Target, a bacterial plasmid stabilization protein: MNYAFHPEALQEYLDGVSWYAHISPRVAEAFILDAEGAIERILTHPRAWPVLEDDVRRCLLKRFPFAIYYCIEDAAITLYAVMHTSRRPGYWRSRTE

Starting nanobody (VHH), numbered sequentially along the chain: QVQLVESVGGLVQPGDSLRLSCAASGPSFPVLGLAWFRQVPGKEREFVSHINFQDIADYADSVEGRFTISRDSAKRTVYLQMNTLAPEDTAAYYCAAGRDVFKPVTRPEDVASWGQGTLVTVSS

Co-folded model of the target and the binder:
Amino acid sequence: MNYAFHPEALQEYLDGVSWYAHISPRVAEAFILDAEGAIERILTHPRAWPVLEDDVRRCLLKRFPFAIYYCIEDAAITLYAVMHTSRRPGYWRSRTE
Amino acid sequence: QVQLVESVGGLVQPGDSLRLSCAASGPSFPVLGLAWFRQVPGKEREFVSHINFQDIADYADSVEGRFTISRDSAKRTVYLQMNTLAPEDTAAYYCAAGRDVFKPVTRPEDVASWGQGTLVTVSS
Repeated sequence: MNYAFHPEALQEYLDGVSWYAHISPRVAEAFILDAEGAIERILTHPRAWPVLEDDVRRCLLKRFPFAIYYCIEDAAITLYAVMHTSRRPGYWRSRTE
Repeated sequence: QVQLVESVGGLVQPGDSLRLSCAASGPSFPVLGLAWFRQVPGKEREFVSHINFQDIADYADSVEGRFTISRDSAKRTVYLQMNTLAPEDTAAYYCAAGRDVFKPVTRPEDVASWGQGTLVTVSS
């Protein structure tokens, strides 16, 4: 299944990578693997996670305190947020419009 | 697993410009270290340029100032803009992806995945 990052979600992801790289390159690599694993689970089982609102679904990373928010639009998936779980949900709603 | 496909190269005159592109597939594109290498027959593949996920670029001394690497995350594509081409730039050009996100891709042993290569010929 095809997918794309919303530009702001991509920036959030890369900011996370850079933040963990300040701890060490090894921690950042682990974050990347965790995020890529979450994306792969979404692409493999796009309807496995329940709809929260407005057709948006959420997949938690396994090791790091992040969630990926996404929608299924026909045969494609759009990743709308790569959000640290301490943030208030919903800030990404304008991205789905 | 990333797959890399270069654009068609070409035959150009000295002083001309040419832009190569390389399409990358897979979930790793946002964080990939991407590079261009080139090979003249009978020689080893040599480093041309590298770009990291923060768009910080490095160049071989022989091309700095003339070549520019860039990438477009929306198109999942890396580019090599080659200006002021000279006969010594004649080579097969290869797109490359690194195995380590934070290590520059400057040597062939740093490369995890290669494109098929595309020929650029600068005639006199």

Every structure and outcome below reflects how a computer model sees the interface, and none comes from an experiment.

## Mutant 1: V101D

What happens when V101D puts an acid into the binder's CDR3?

Prediction: The edit is predicted to be harmful relative to the parent, meaning the best design so far, here the starting nanobody. V101 rests against I32 on a target helix, whereas the mutant cannot be placed on the target with confidence. Aspartate is probably a poor partner for isoleucine, and it adds negative charge where the binder's D100 already lies near the target's E29.

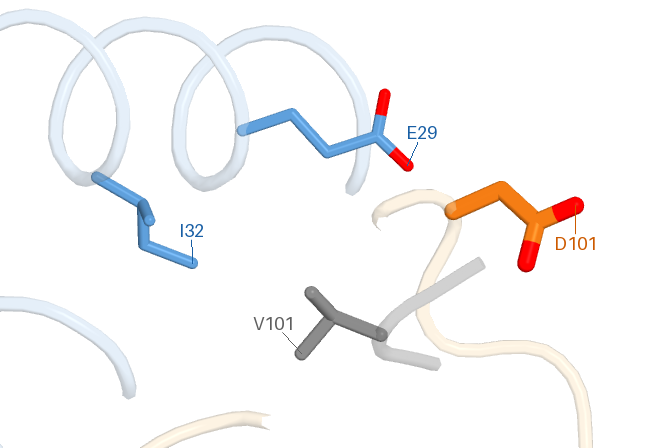
V101D laid onto the parent's pose near target E29 and I32, with the old side chain gray, the new one orange and target residues blue. Throughout, dashed lines are the polar contacts of just the one model drawn; the discussion ignores those that don't recur across predictions.

## Mutant 2: F102P

How does the binder respond to F102P, also in CDR3?

Prediction: This mutant's proline is predicted to be harmful. The parent's phenylalanine spreads across target V17, A21, P25, A28 and E29, a largely nonpolar patch. With proline, the model finds no reliable arrangement of the complex. The smaller ring probably cannot cover that patch, and its constrained backbone may also reshape the loop.

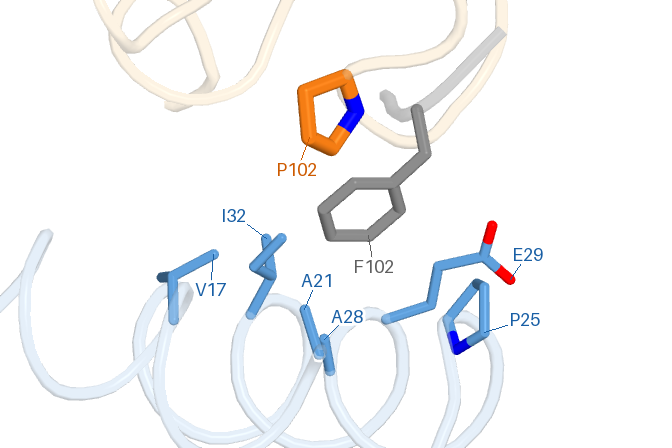
F102P laid onto the parent's pose, with target V17, A21, P25, A28, E29 and I32.

## Mutant 3: G26Y

What does G26Y, which adds an aromatic ring to CDR1, do to the design?

Prediction: It is predicted to be harmful. G26 only grazes the target's Y3, yet replacing it leaves the placement of the binder uncertain. So faint a contact explains little. Glycine can adopt backbone angles that other residues resist, and the loop may depend on that freedom.

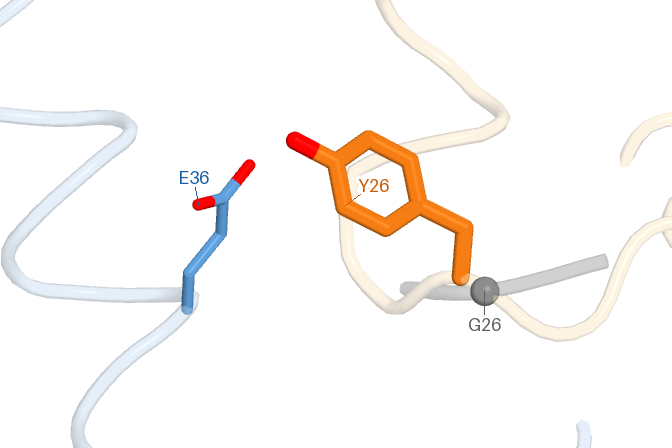
G26Y in close-up with target E36.

## Mutant 4: P27I

What follows from P27I, at the next position in CDR1?

Prediction: The edit is predicted to be very helpful, and this mutant becomes the parent. Proline makes only glancing contact with target Y3 and E36. Isoleucine settles against both and reaches E40, although the binder's P30 loses its contact with target F5. A branched hydrocarbon seems to suit this spot between a strand and a helix, where it can meet a tyrosine ring and the carbon stems of the glutamates. Removing proline may also relax the loop.

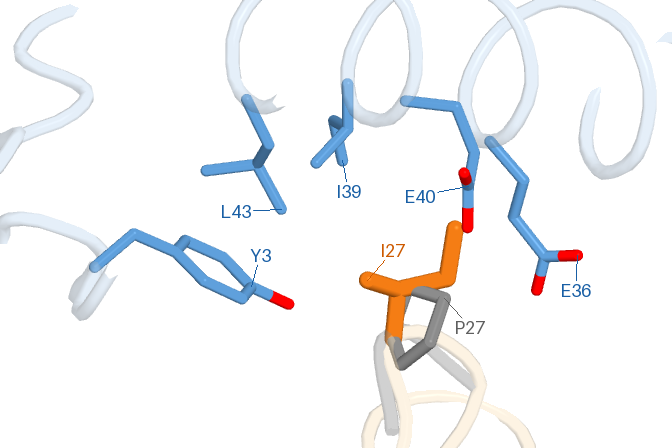
P27I among target Y3, E36, I39, E40 and L43.

## Mutant 5: F53Y

Does F53Y, the addition of one hydroxyl in CDR2, make a difference?

Prediction: The hydroxyl is predicted to be helpful, so Y53 joins I27 in the parent. Phenylalanine lies against the target's V17. Tyrosine keeps that contact and adds a hydrogen bond to S18, the next residue along the helix. The gain probably comes from matching a mixed surface, with the ring on the nonpolar residue and the hydroxyl toward the polar one.

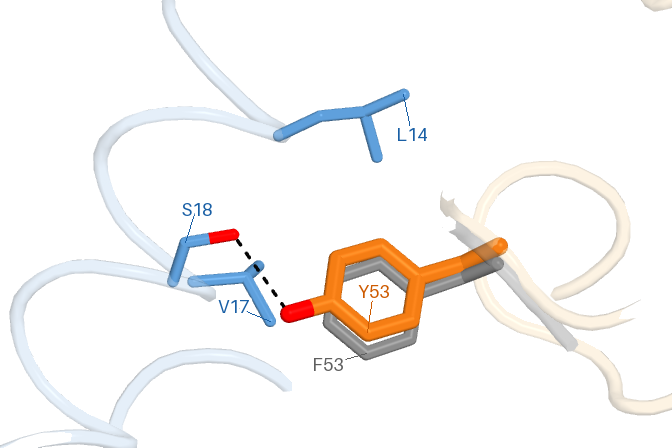
F53Y beside target L14, V17 and S18.

## Mutant 6: I56R

What is the effect of a positive charge introduced into CDR2 by I56R?

Prediction: I56R is predicted to be harmless, with no real gain, and the parent stays. Neither isoleucine nor arginine keeps up a contact with the target. The target has many acidic residues, but a charge presumably needs a partner within reach to contribute much.

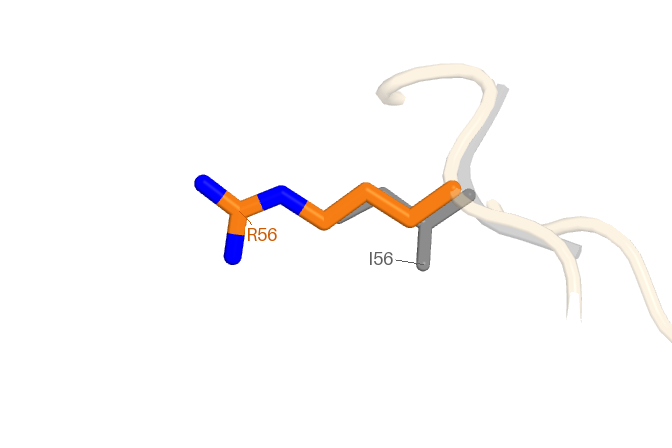
I56R, with no target residue near enough to draw.

## Mutant 7: K103G

How does the design fare when K103G removes a side chain from CDR3?

Prediction: It fares about as before: the edit is predicted to be harmless and is not carried forward. Although K103 directly follows the binder's F102, it has no lasting contact with the target, and neither does glycine. Neighbors in a loop can evidently have very different roles.

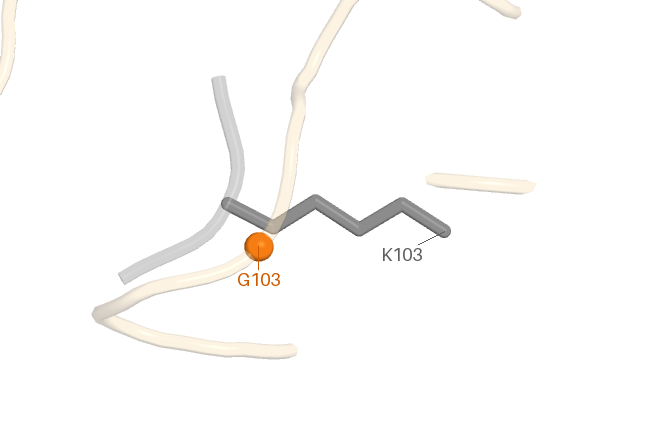
K103G, with no target residue close enough to appear.

## Mutant 8: G26Y

What does G26Y do in CDR1 now that the parent carries I27 and Y53?

Prediction: Here too, tyrosine is predicted to be harmful. Neither the glycine nor its replacement engages the target consistently, so contacts do not account for the loss. The result fits the idea that position 26 matters through the shape of the loop.

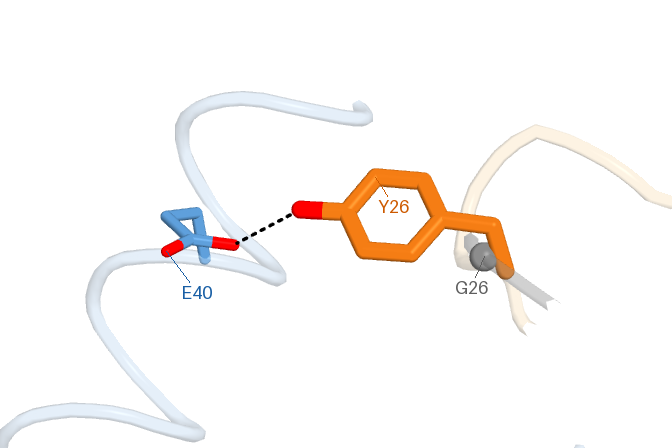
G26Y in close-up with target E40.

## Mutant 9: I27Y

What comes of I27Y, which trades a branched side chain in CDR1 for an aromatic one?

Prediction: The trade is predicted to be very harmful, and I27 stays. In this parent, isoleucine lies against target Y3 and E36. Tyrosine retains both, extends to I39 and E40, and makes a backbone hydrogen bond to Y3. These added contacts do not explain the decline. One possibility is that the ring fits only at some cost to the loop's shape or the binder's seating.

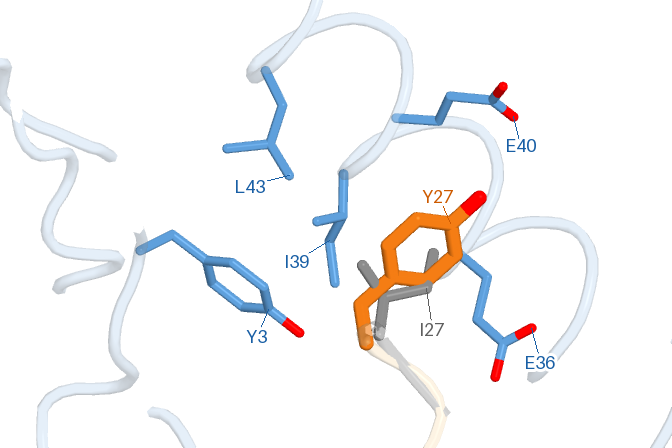
I27Y among target Y3, E36, I39, E40 and L43.

## Mutant 10: I27F

How does I27F, a ring without the hydroxyl, compare with the parent?

Prediction: Phenylalanine is also predicted to be very harmful. It keeps isoleucine's contacts with target Y3 and E36, reaches I39, E40 and L43, and forms a backbone hydrogen bond to Y3. Since both rings fare badly, their shared bulk or flat shape is a likelier cause than tyrosine's hydroxyl. Touching more of the target does not guarantee a better design.

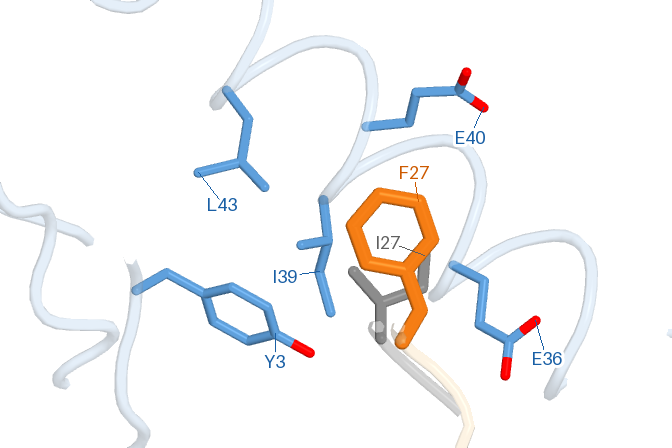
I27F with target Y3, E36, I39, E40 and L43 around it.

## Mutant 11: A112D

What happens when A112D places an acid near the end of CDR3?

Prediction: This aspartate is predicted to be harmless, and the parent is kept for lack of any gain. Position 112 has no stable contact with the target before or after the edit. The contrast with V101D suggests that the cost of a charge depends on what it faces.

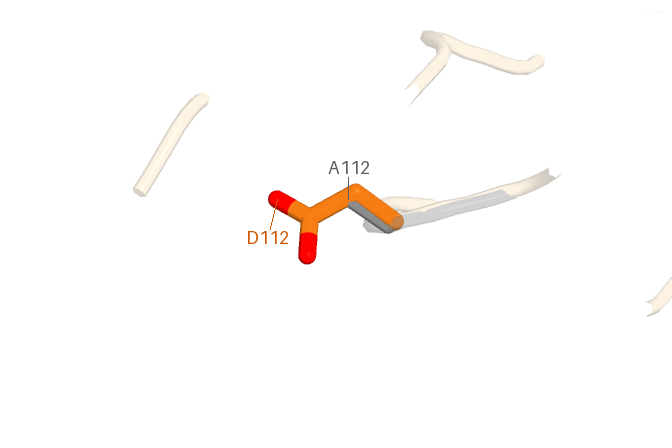
A112D, with no target residue within drawing range.

## Mutant 12: G26R

What does the long, charged side chain of G26R do in CDR1?

Prediction: The edit is predicted to be harmful, so glycine remains. Like glycine, arginine finds no regular partner on the target, and the binder's S28 loses its hydrogen bond to target E36. That effect two positions away suggests that replacing G26 disturbs the loop, which could also explain the tyrosine results.

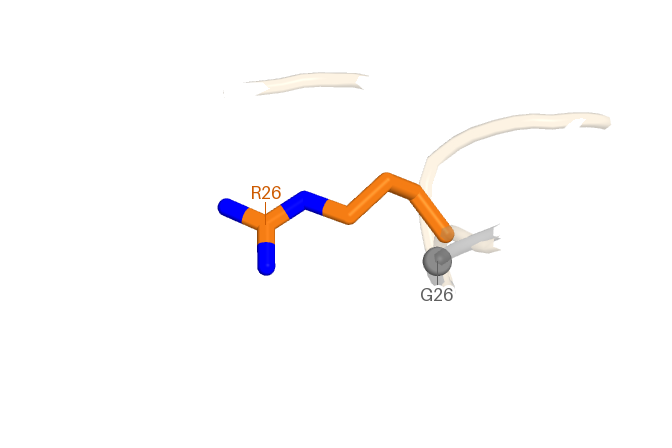
G26R, with no target residue near enough to show.

## Mutant 13: S28R

How does arginine fare farther along CDR1, as S28R?

Prediction: At this position it is predicted to be helpful, and the parent now carries I27, R28 and Y53. Serine offers a hydrogen bond to the target's E36. Arginine forms a salt bridge with that glutamate and also lies along I32 and E36. Both parts of the side chain appear useful, with the carbon stem covering the helix surface and the positive tip pairing with the acid.

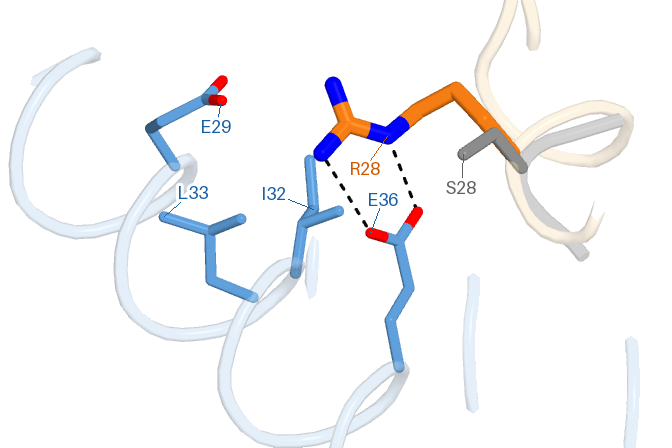
S28R near target E29, I32, L33 and E36.

## Mutant 14: I27K

What is the result of I27K, which puts a second positive charge into CDR1?

Prediction: The lysine is predicted to be very harmful. Isoleucine sits against target Y3, E36 and E40, while lysine keeps Y3, loses E36 and forms a salt bridge with E40. Elsewhere, binder R28 loses target I32, binder P30 loses target Y13, and binder Y53 loses target L14. The new charge pair apparently cannot make up for a looser fit across two loops.

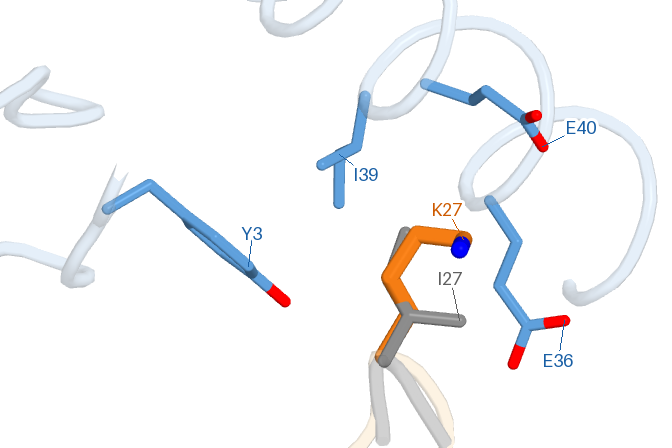
I27K beside target Y3, E36, I39 and E40.

## Mutant 15: Y53L

What changes when Y53L replaces the ring in CDR2 with a branched hydrocarbon?

Prediction: Leucine is predicted to be harmful, and tyrosine is retained. In this parent, Y53 covers target L14 and V17 and hydrogen-bonds to S18. Leucine only brushes the first two and has no group to make that bond. Being nonpolar seems insufficient here without the reach and breadth of a ring.

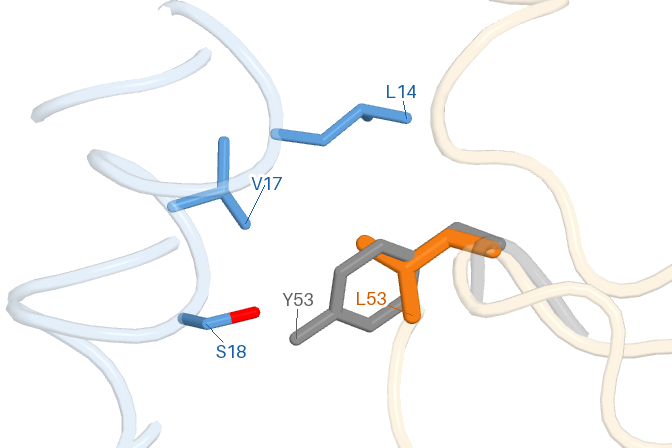
Y53L next to target L14, V17 and S18.

## Mutant 16: R28Y

How does R28Y, an exchange of one large side chain for another in CDR1, turn out?

Prediction: This exchange is predicted to be very harmful. Arginine's contacts with target I32 and E36 disappear, including the salt bridge, and tyrosine merely skims target Y3. The binder's Y53 also loses target L14. Serine and arginine both make a polar link to E36, so the site probably rewards that link more than size alone.

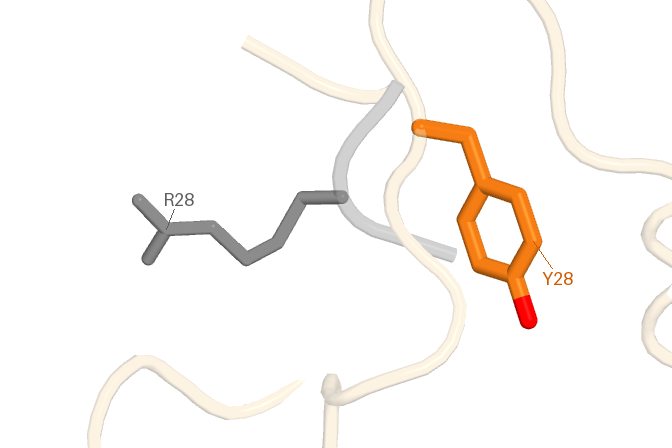
R28Y with the old binder laid onto the new pose and no target residue close enough to draw.

## Mutant 17: P30D

What does P30D do at another position in CDR1?

Prediction: An acid here is predicted to be very harmful. Proline nestles against target L10 and Y13, whereas aspartate holds on to L10 alone, and the binder's R28 loses target I32. A carboxylate is probably costly to shield from water on this hydrophobic face. Proline's rigidity may also help position its neighbors, and this mutant cannot separate the two effects.

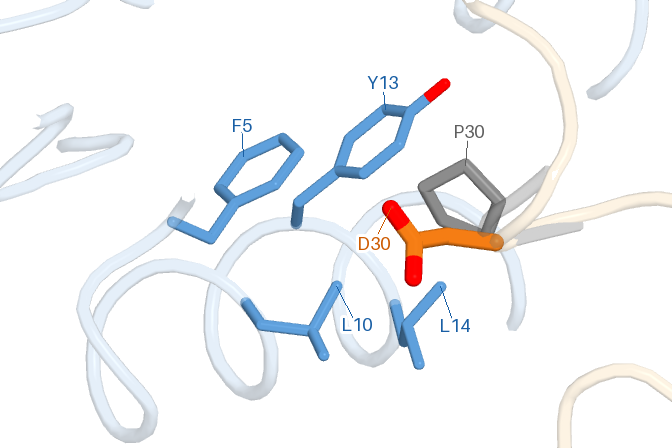
P30D near target F5, L10, Y13 and L14.

## Mutant 18: I27N

What is the effect of I27N, which gives CDR1 an uncharged polar side chain of similar size?

Prediction: Asparagine is predicted to be very harmful. Of isoleucine's target partners, Y3, E36 and E40, only Y3 remains. Binder R28 also loses target I32, and R76 in the binder's framework loses its hydrogen bond to the backbone of target Y3. Together with the proline, lysine and aromatic results, this suggests that the site needs both the shape and the nonpolar character of isoleucine.

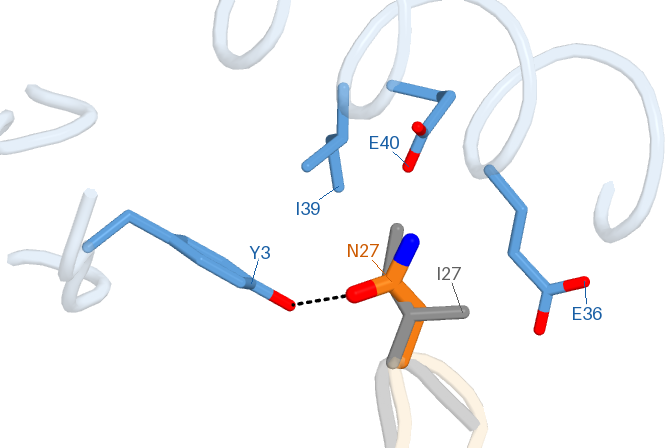
I27N among target Y3, E36, I39 and E40.

## Mutant 19: Y53T

How does the binder fare with Y53T, which carries a hydroxyl on a short side chain in CDR2?

Prediction: Y53T is predicted to be very harmful, and the parent stands. Tyrosine's contact with target V17 and its hydrogen bond to S18 are gone, leaving a faint touch on L14. Binder Q54 also loses its hydrogen bond to target S18, and binder P30 loses target Y13. The hydroxyl seems useful only when a ring carries it far enough to meet the helix.

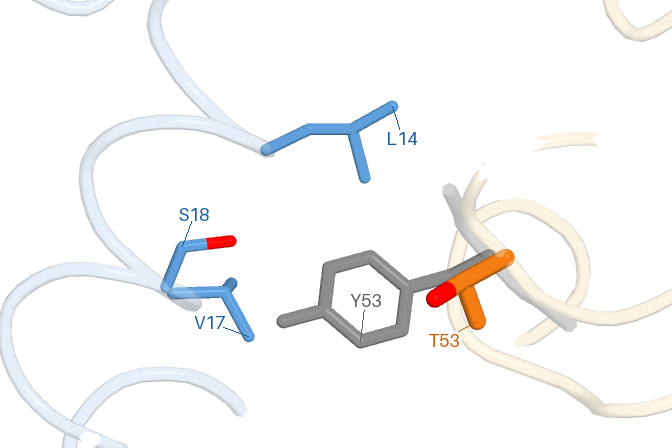
Y53T beside target L14, V17 and S18.

## What the target wants

The best design is mutant 13, which combines P27I, F53Y and S28R. It is predicted to be far better than the starting nanobody, and its interface is modelled with confidence.

Final sequence: QVQLVESVGGLVQPGDSLRLSCAASGIRFPVLGLAWFRQVPGKEREFVSHINYQDIADYADSVEGRFTISRDSAKRTVYLQMNTLAPEDTAAYYCAAGRDVFKPVTRPEDVASWGQGTLVTVSS

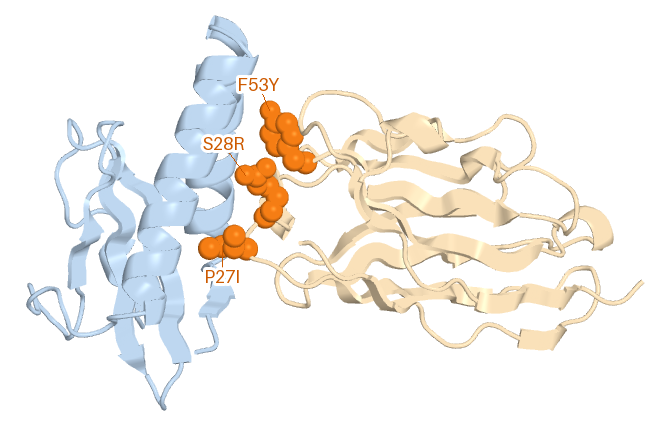
The whole final complex, with the target pale blue, the binder pale orange and the side chains that differ from the start as orange spheres.

The predictions favor a binder that covers the target's nonpolar helix surfaces and places polar groups where they have a partner. In CDR1, they favor isoleucine at 27 against target Y3, E36 and E40, arginine at 28 lying along target I32 and pairing with E36, and proline at 30 against target L10 and Y13. In CDR2, they favor tyrosine at 53, with its ring on target L14 and V17 and a hydrogen bond to S18. In CDR3, they favor keeping nonpolar V101 against target I32 and aromatic F102 across target V17, A21, P25 and A28.

Three other binder residues contribute contacts but were never varied: V31 meets target Y13 and I32, Q54 hydrogen-bonds to target S18, and R76 lies against target Y3 and hydrogen-bonds to its backbone.

Within the binder, the predictions argue against replacing G26 with a large residue, against aromatic, charged or polar side chains at 27, and against tyrosine at 28. They also disfavor acids at 30 and 101, shorter side chains at 53, and proline at 102. The edits at 56, 103 and 112 make little difference, so the predictions favor concentrating on the positions that meet the target and preserving the loop shape that presents them.